# Shaping a nanobody against a Muscinae single domain-containing protein

Our target is a single domain-containing protein from Muscinae flies, possibly just one domain of the full protein.

Here is its sequence: MFHKQYIVAILLLALLAPTIKARDFQSYGHKKHPTLDDHCYFKDHNLTIKVNETIFPTNIEDYCYKMFCRRFEDDYVIDVSFCPGATLVCGKRDYSKPFPECCGICE

And here is our starting nanobody: QVQLVETGGGLVQPGGSLRLSCTASGFDFSLRIMNWVRQAPGKGLEWLSGIDGVFHIAYYADSVKGRFTISRDNAKNTLYLQMNSLQPDDTAVYFCARLNISVNSNGKDYWGQGTQVTVSS

Structure prediction before any mutation:
């Protein structure tokens, strides 16, 4: 029963937006700030993001991301954009700069 | 001192599966990008996959995309590679690595000893 509703929704989206390209990001739920209303929280680097705002952390090694905080139903979600995979091997990342410049350019 | 130790290699028939493990010590594993790299007989190093420490975003070389899955357990300081649909040309020594990918770091590459994977009937 759930599959029929899901299939119909997917087909409608495909018909309405045939040229939409997938974006390189992932979404992470259950990111409600423990004490601040309307904020997301990531504990690993103590990052706080207001709902509907974007941050571009700098000066954190191995950390080159664009992070957007949003609500979804009763949950708090962070959308994370990340570098192309090729930048993992070419050694050109610069964590002093914001995303996407911190990814570097592989030649 | 940084240590990386791979286990789980062995002999497998074509179409088979293996899961490699890499245990890490001597650094804050949970914050670092970790990688799998292989070296087939008589060939150079081939980067296969990487995963970041915070978001577990996984990256794959085209040669293994869809067949291999990288994952990590930060509580156990352990990196994993699930390898499915193995073929004879996947035969190689598989290394766990922490690679220096930054222009503003004087860090070094760190490698495990490697684990042999042999795919043969």
């Amino acid at each position: 029963m759930f599959h029929k509703q899901y299939i119909v929704a997917i087909l409608l989206l495909a018909l309405l937006a045939p040229t939409i390209k997938a974006r390189d990001f992932q979404s992470y739920g259950h990111k409600k700030h423990p004490t601040l209303d309307d904020h997301c929280y990531f504990k690993d680097h103590n990052l706080t993001i207001k709902v509907n705002e974007t941050i571009f952390p700098t000066n954190i090694e191995d950390y080159c991301y664009k992070m957007f905080c949003r609500r979804f139903e009763d949950d708090y979600v962070i959308d994370v954009s990340f570098c192309p995979g090729a930048t993992l091997v070419c050694g050109k990342r610069d964590y002093s700069k914001p995303f996407p410049e911190c990814c570097g350019i592989c030649e | 001192q940084v240590q990386l130790v791979e286990t789980g290699g062995g002999l497998v028939q074509p179409g088979g599966s293996l899961r490699l493990s890499c245990t890490a010590s001597g650094f804050d594993f949970s914050l670092r990008i970790m990688n799998w790299v292989r070296q087939a007989p008589g060939k150079g190093l081939e980067w296969l996959s990487g995963i970041d420490g915070v978001f577990h975003i996984a990256y794959y070389a085209d040669s293994v995309k869809g067949r291999f899955t990288i994952s990590r357990d930060n509580a156990k300081n352990t990196l994993y590679l699930q390898m499915n649909s193995l073929q004879p040309d996947d035969t190689a020594v598989y290394f766990c690595a922490r690679l220096n990918i930054s222009v503003n770091s004087n860090g070094k590459d760190y490698w495990g000893q490697g684990t042999q994977v042999t795919v043969s009937s």

The target's site includes an aromatic patch around Tyr28, Phe42, Tyr63 and Tyr65, the acidic Asp44, Glu61 and Asp62, and a stretch from Phe82 to Tyr95. Numbering runs sequentially along each chain, not by an antibody scheme, and every substitution is in the binder. All the structures and binding outcomes are computational estimates, and none has been measured.

## p.Ile101Asn

We begin in CDR3, where Ile101 rests against target Leu88 and Arg93. With asparagine here, we get a better predicted binder, and we keep it.

Asn101 preserves backbone pairing with target Arg93 and adds hydrogen bonds to Asp62 and Tyr95. Its amide probably satisfies polar groups that isoleucine cannot.

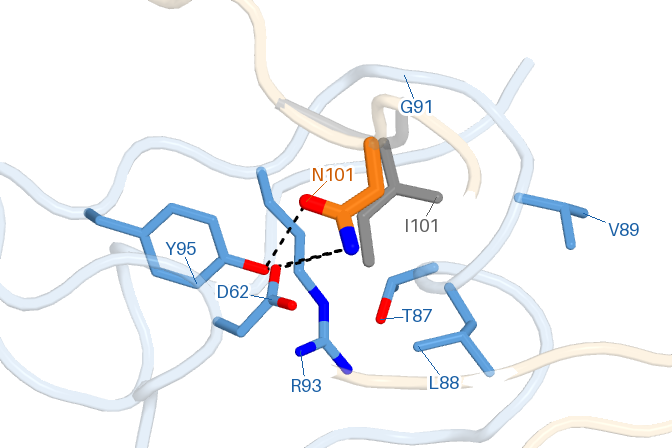
Here is p.Ile101Asn near target Asp62, Arg93 and Tyr95, with the old side chain gray, the new one orange and target residues blue. The close-ups each come from a single predicted structure, whose polar contacts are dashed; the text counts only contacts that most of the models share.

## p.Ile33Tyr/p.Phe55Trp/p.Tyr59Asn/p.Ser102Thr

In CDR1, Ile33 touches target Asp62 and Leu88. In CDR2, Phe55 sits in the aromatic patch and Tyr59 covers target Phe82, Gly85 and Leu88. Ser102 hydrogen-bonds to the backbone of target Arg93. The predicted effect of replacing them all is strongly detrimental.

Trp55 still occupies the patch, but Asn59 loses target Phe82, Thr102 loses serine's bond, and Asn101 loses target Tyr95. We cannot single out a culprit.

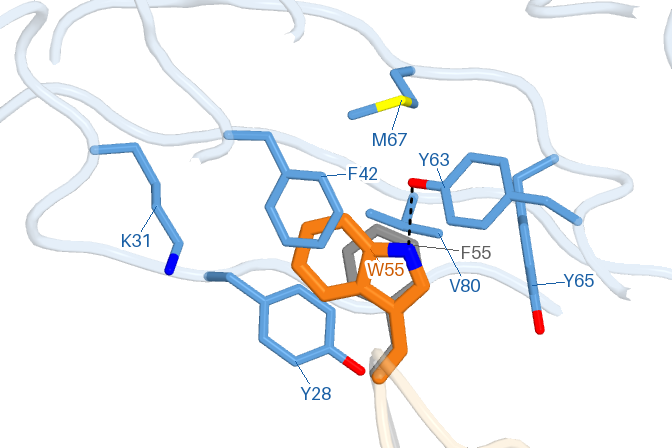
This is p.Phe55Trp among target Tyr28, Phe42 and Tyr63.

## p.Asn104Ser

Asn104, in CDR3, hydrogen-bonds to target Asp94. With serine, the nanobody is expected to bind about as well as before, so asparagine stays.

Ser104 only grazes target Arg93 and Asp94, suggesting that the bond contributes little.

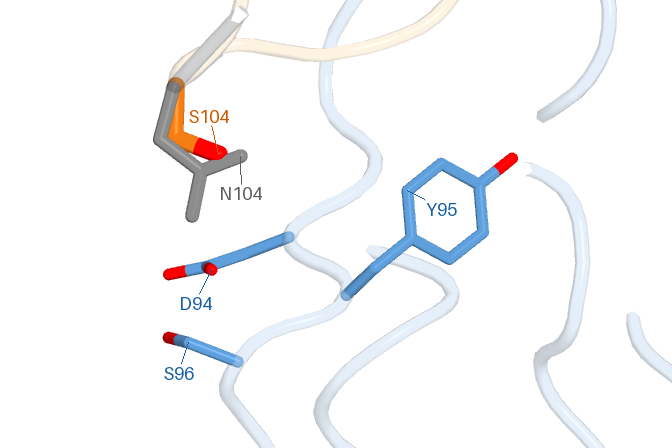
We see p.Asn104Ser beside target Asp94 and Tyr95.

## p.Ile33Asn/p.Asn35Leu/p.Phe55Tyr/p.Val103Leu

Ile33 touches target Leu88, which Asn35 just brushes. Phe55 fills the aromatic patch, and Val103 lies along target Lys92 and Asp94. In this binder, the combination sharply reduces predicted binding.

Asn33 bonds to target Tyr95 and Leu35 meets target Leu88 and Val89. But Tyr55 retains only target Tyr28 and Phe42, and Leu103 abandons its backbone pairing. Those losses plausibly outweigh the gains.

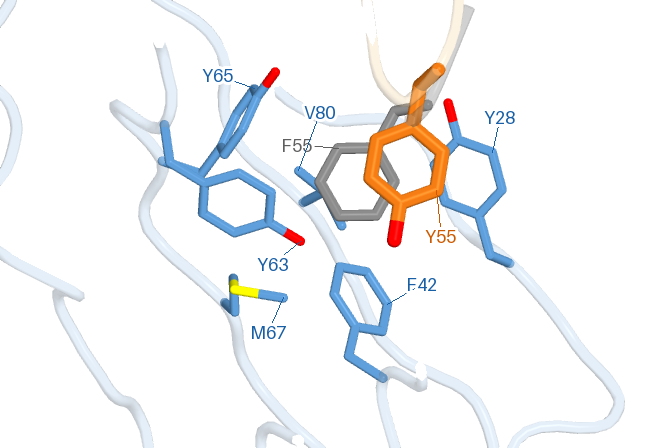
Here p.Phe55Tyr appears with target Tyr28, Phe42 and Met67.

## p.Leu31Asp/p.Tyr59Thr/p.Asn101Tyr/p.Ser105Asn

Leu31 skims target His45 and Asp62, and Ser105 skims target Glu61. Tyr59 covers target Phe82, while Asn101 bonds to target Asp62 and Tyr95. The prediction for this set: a much worse binder.

Asn105 gains a bond to target Glu61, but Thr59 touches only target Gly85 and Tyr101 lacks the amide's bonds. Asp31 also approaches target Asp44, which probably repels it.

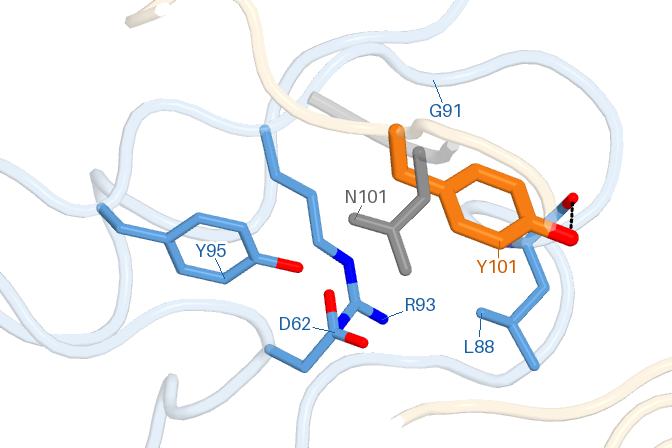
This is p.Asn101Tyr near target Asp62, Leu88 and Tyr95.

## p.Ile33Asp/p.Tyr59Phe

Ile33 and Tyr59 both lean on target Leu88, and Ile33 also meets target Asp62. The computed effect of this pair on affinity is severely detrimental.

No reliable binding arrangement emerges, so we have no contacts to read. An acid beside target Asp62 is a reasonable suspect, though it is not tested alone.

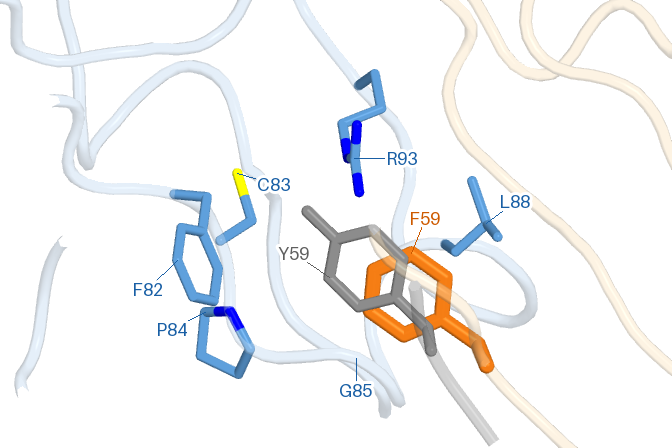
We see p.Tyr59Phe with target Phe82, Gly85 and Leu88.

## p.Phe55Val/p.Asn101Met

Phe55 spans the aromatic patch, reaching target Met67 and Val80, and Asn101 links target Asp62 and Tyr95. With valine and methionine, the nanobody ends up binding worse in the model.

Val55 reaches only target Tyr28, Val80 and Phe82, while Met101 exchanges side-chain hydrogen bonds for contact with target Leu88. Either change could account for the decline.

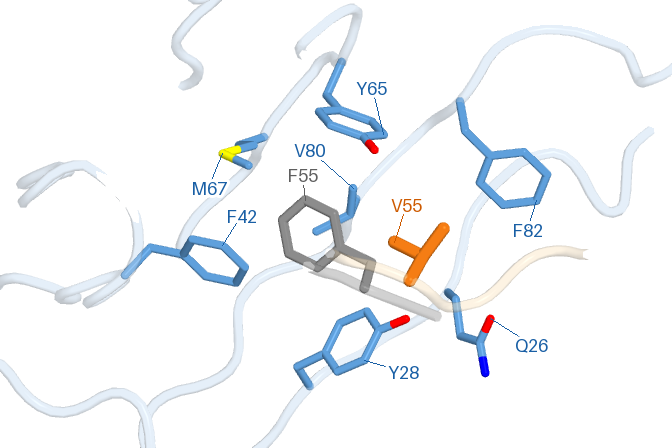
Here is p.Phe55Val among target Tyr28, Val80 and Phe82.

## p.Phe55Tyr/p.Ser102Thr

Now Phe55, in the patch, gains a hydroxyl, and Ser102, bonded to target Arg93, gains a methyl. Together they greatly reduce predicted binding.

Tyr55 loses target Phe42, Tyr63 and Met67, and Thr102 again lacks serine's bond. Both tyrosine variants cover less of the patch, which suggests that the hydroxyl fits poorly, although neither isolates it.

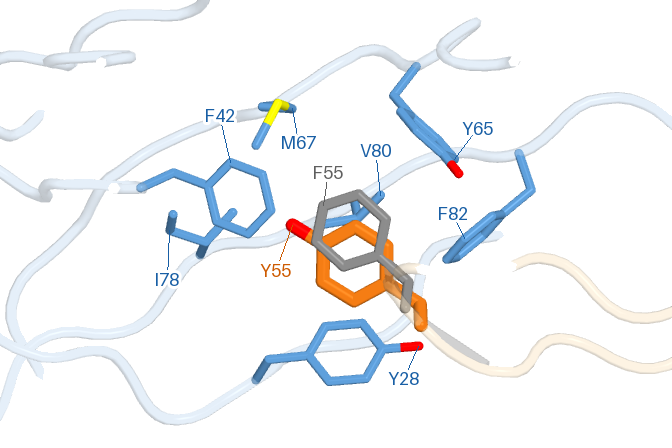
This is p.Phe55Tyr beside target Tyr28, Tyr65 and Val80.

## p.Val54Ile/p.Ala58Ser/p.Asn101Ile/p.Val103Thr

In CDR2, Val54 touches target Phe42, Asp44 and Tyr63, while Ala58 has no lasting partner. Asn101 and Val103 pair with the target's backbone at Arg93. Changing all four gives a worse predicted binder.

Ile54 adds target His45, Ser58 stays unengaged, and Thr103 trades a bond to target Gly91 for another to Arg93. Restoring Ile101 removes the amide's bonds, a likely cost given our first variant.

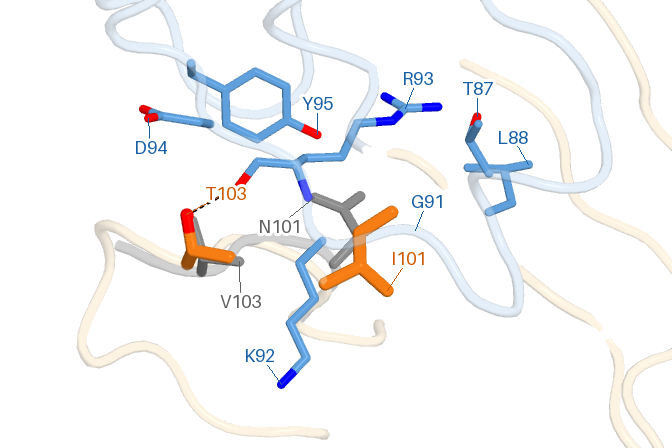
We see p.Asn101Ile/p.Val103Thr along target Leu88, Lys92 and Arg93.

## p.Arg32Asn

Arg32, in CDR1, forms salt bridges with target Glu61 and Asp62 in the starting design, but only brushes them in the best design so far. The expected effect of asparagine on affinity is strongly detrimental.

Asn32 bonds to target Asp62, binder Arg98 pairs with target Glu61, and Asn101 loses target Tyr95. These shifts hardly explain so large a drop; perhaps arginine's charge matters even without close contact.

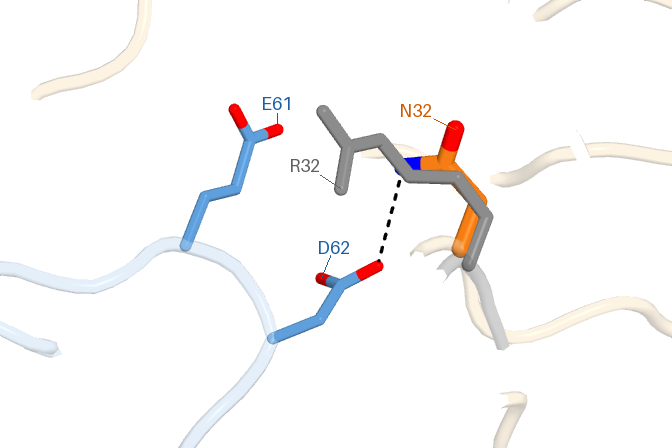
Here is p.Arg32Asn beside target Glu61 and Asp62.

## p.Arg32Asn/p.Phe55Thr

Arg32 lies near those same target acids, and Phe55 occupies the aromatic patch. With both replaced, the nanobody is predicted to bind far worse.

Its placement is too uncertain to interpret. Losing Arg32 may suffice, so we learn little about threonine itself.

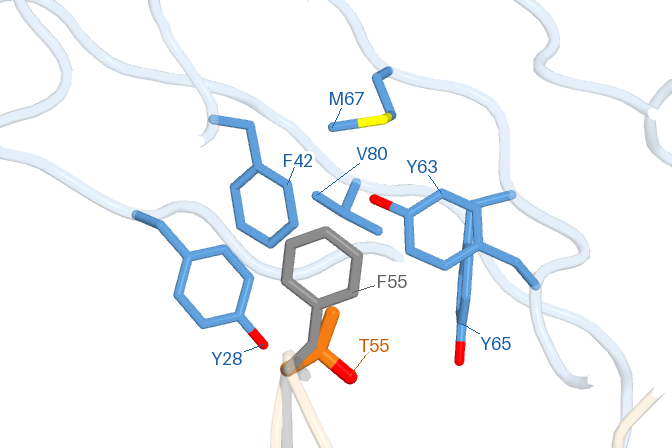
Laid onto the earlier design's pose, p.Phe55Thr appears among target Tyr28, Phe42 and Tyr65.

## p.Tyr59Gln/p.Asn101Gln

Tyr59 rests on target Phe82, and Asn101 bonds to target Asp62 and Tyr95. In this binder, glutamine at both positions reduces modelled binding.

Gln59 loses target Phe82, and Gln101 keeps only backbone pairing with target Arg93. An amide alone is apparently not enough at 101; its reach may matter too.

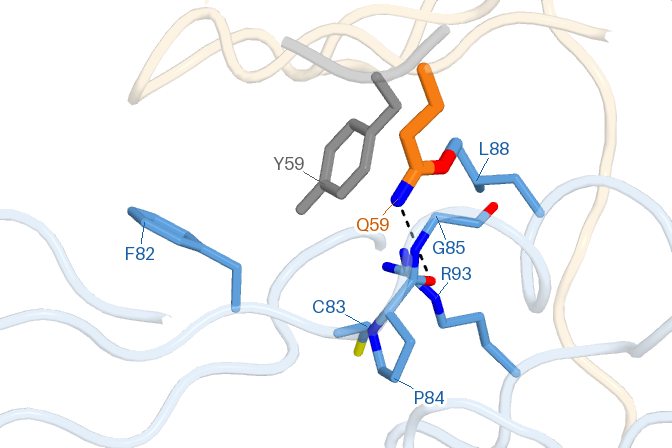
This is p.Tyr59Gln near target Phe82, Gly85 and Leu88.

## p.Val54Ser/p.Val103Arg

Val54 sits against target Phe42, Asp44 and Tyr63, and Val103 against target Lys92 and Asp94. The prediction for this pair: a better binder. We carry both forward alongside Asn101.

Ser54 adds hydrogen bonds to target Asp44 and Tyr63. Arg103 keeps the backbone pairing and brings positive charge near target Asp94. Both seem to suit their polar surroundings, and we cannot divide the credit.

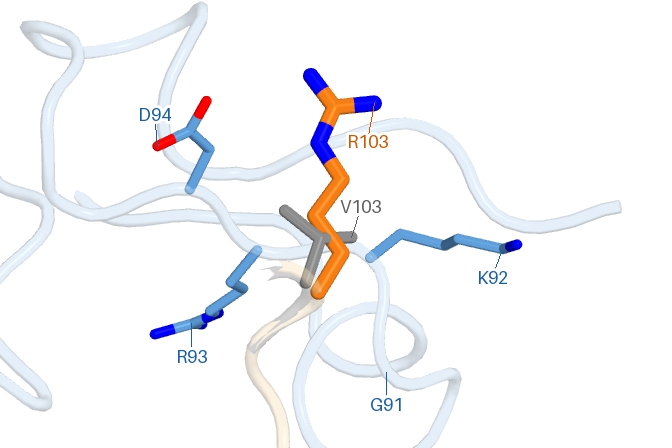
We see p.Val103Arg along target Gly91, Lys92, Arg93 and Asp94.

## p.Asn106Asp

Asn106, in CDR3, makes no persistent contact with the target. No effect on affinity is expected from aspartate, and the best design so far stands.

Asp106 finds no partner either, which probably explains the tolerance.

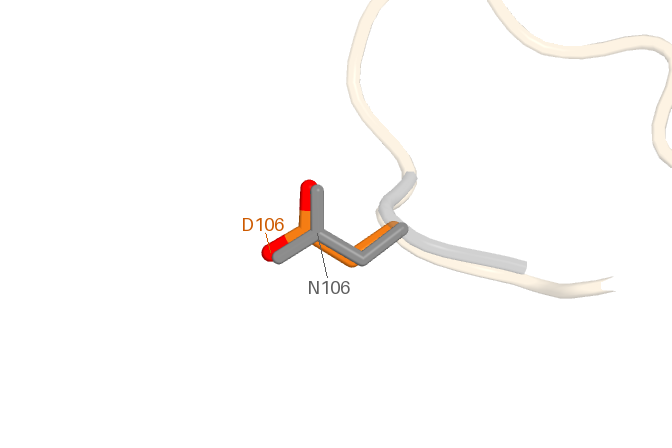
Here is p.Asn106Asp, with no target residue close enough to draw.

## p.Ser102His/p.Arg103Glu

Ser102 bonds to target Arg93, and Arg103 lies beside target Asp94. As for this pair, the nanobody ends up with weaker predicted binding.

His102 bonds to target Glu61 and Asp62 instead, Glu103 loses backbone pairing with target Gly91, and some CDR2 contacts slip. Reversing the charge beside target Asp94 may contribute.

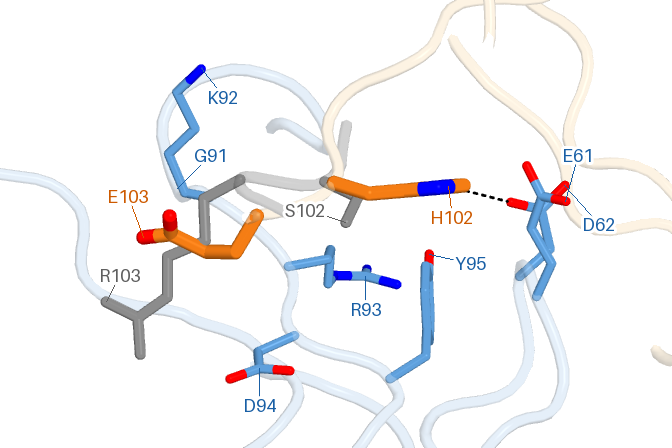
This is p.Ser102His/p.Arg103Glu near target Glu61, Asp62 and Asp94.

## p.Leu31Asp/p.Ser54Ile/p.Ser102Asp/p.Arg103Lys

Leu31 and Ser54 both meet target Asp44, while Ser102 and Arg103 hold the backbone of target Arg93. These substitutions markedly reduce computed binding.

Lys103 preserves the charge, but Ile54 cannot make serine's hydrogen bonds. Asp31 faces target Asp44 and Asp102 faces target Glu61, so repulsion is probably part of the cost.

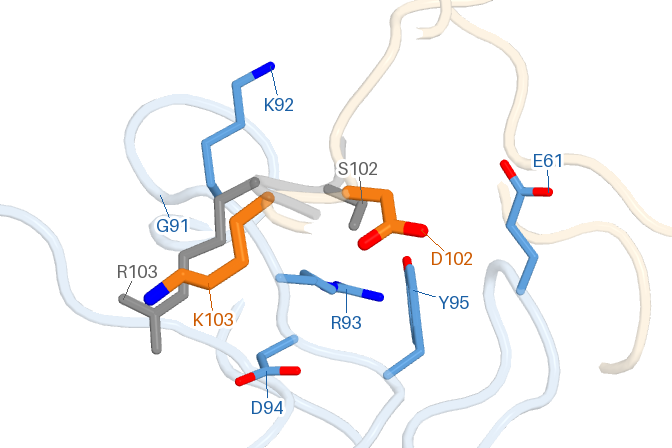
We see p.Ser102Asp/p.Arg103Lys with target Glu61, Arg93 and Asp94.

## p.Asn101Asp

Asn101 bonds to target Asp62 and Tyr95, and aspartate has nearly the same shape. The modelled result: a worse binder.

Asp101 still bonds to target Tyr95, but now sets a negative charge beside Asp62. That suggests the position needs asparagine's neutral hydrogen-bond donor.

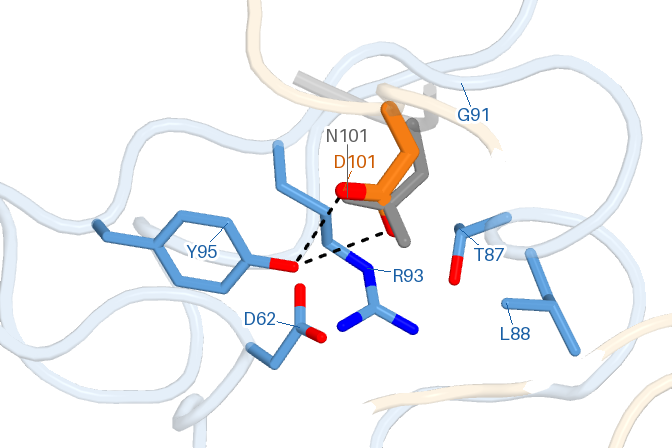
Here is p.Asn101Asp among target Asp62, Arg93 and Tyr95.

## p.Leu31Tyr

Leu31 touches target Asp44. Tyrosine has essentially no predicted effect on affinity, so leucine stays.

The ring also reaches target His45, but that extra contact apparently adds little.

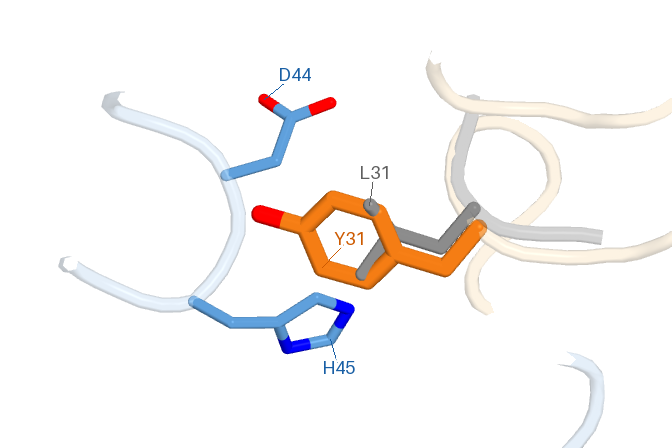
This is p.Leu31Tyr beside target Asp44 and His45.

## p.His56Tyr/p.Tyr59Phe/p.Ser105Pro/p.Asn106Asp

Of these residues, only Tyr59 consistently touches the target, at Phe82, Pro84, Gly85 and Leu88. With all four replaced, the nanobody is predicted to bind better, and we keep the set.

Phe59 retains target Phe82, Gly85 and Leu88, while Tyr56, Pro105 and Asp106 remain unengaged. Asn101 and Ser102 settle against target Arg93, although Ser102 and Asn104 lose hydrogen bonds. Proline may stiffen CDR3, but the contacts do not reveal which substitution helps.

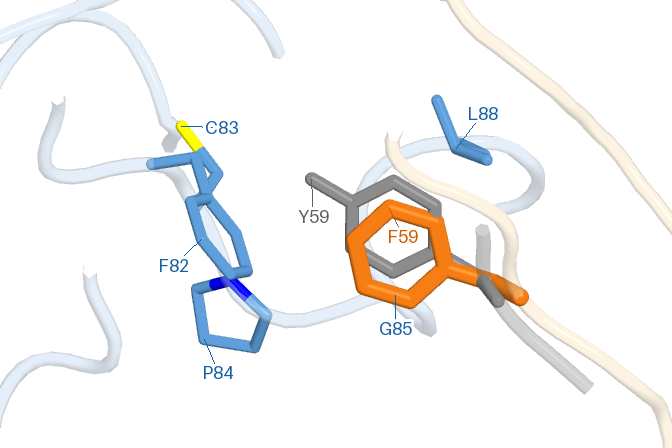
We see p.Tyr59Phe against target Phe82, Gly85 and Leu88.

## What this target wants from a binder

That last variant is our best overall, with a confidently modelled interface and far better predicted binding than the start. It carries p.Val54Ser/p.His56Tyr/p.Tyr59Phe/p.Ile101Asn/p.Val103Arg/p.Ser105Pro/p.Asn106Asp.

Here is its sequence: QVQLVETGGGLVQPGGSLRLSCTASGFDFSLRIMNWVRQAPGKGLEWLSGIDGSFYIAFYADSVKGRFTISRDNAKNTLYLQMNSLQPDDTAVYFCARLNNSRNPDGKDYWGQGTQVTVSS

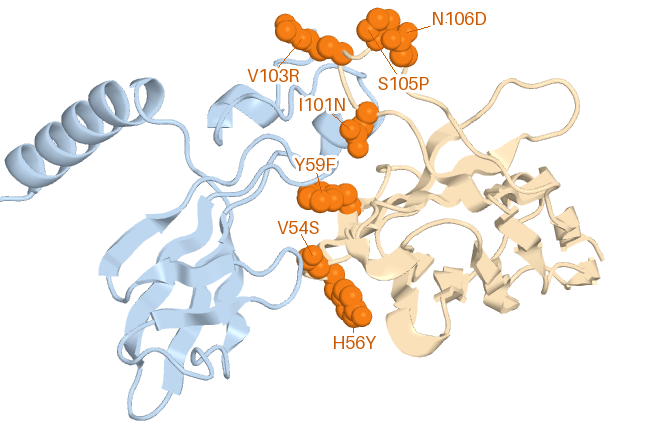
The whole final complex shows the target in pale blue, the binder in pale orange and side chains that differ from the start as orange spheres.

In CDR2, the predictions favor phenylalanine at 55 for the aromatic patch and an aromatic ring at 59 against target Phe82 and Leu88. They also favor a small hydrogen-bonding residue at 54, facing target Asp44 and Tyr63. All of these preferences come from combined substitutions.

In CDR3, they favor backbone pairing with target Gly91 through Arg93 and, most clearly, asparagine at 101 to link target Asp62 and Tyr95. Serine at 102 and arginine at 103 appear to fit, with the arginine forming a salt bridge to target Asp94 in the final model. In CDR1, they favor keeping Arg32 and, less certainly, the hydrophobic Ile33.

Finally, the predictions argue against resizing the ring at 55, removing the ring at 59, or placing acids at 31, 33, 101, 102 or 103, where the target already presents negative charge.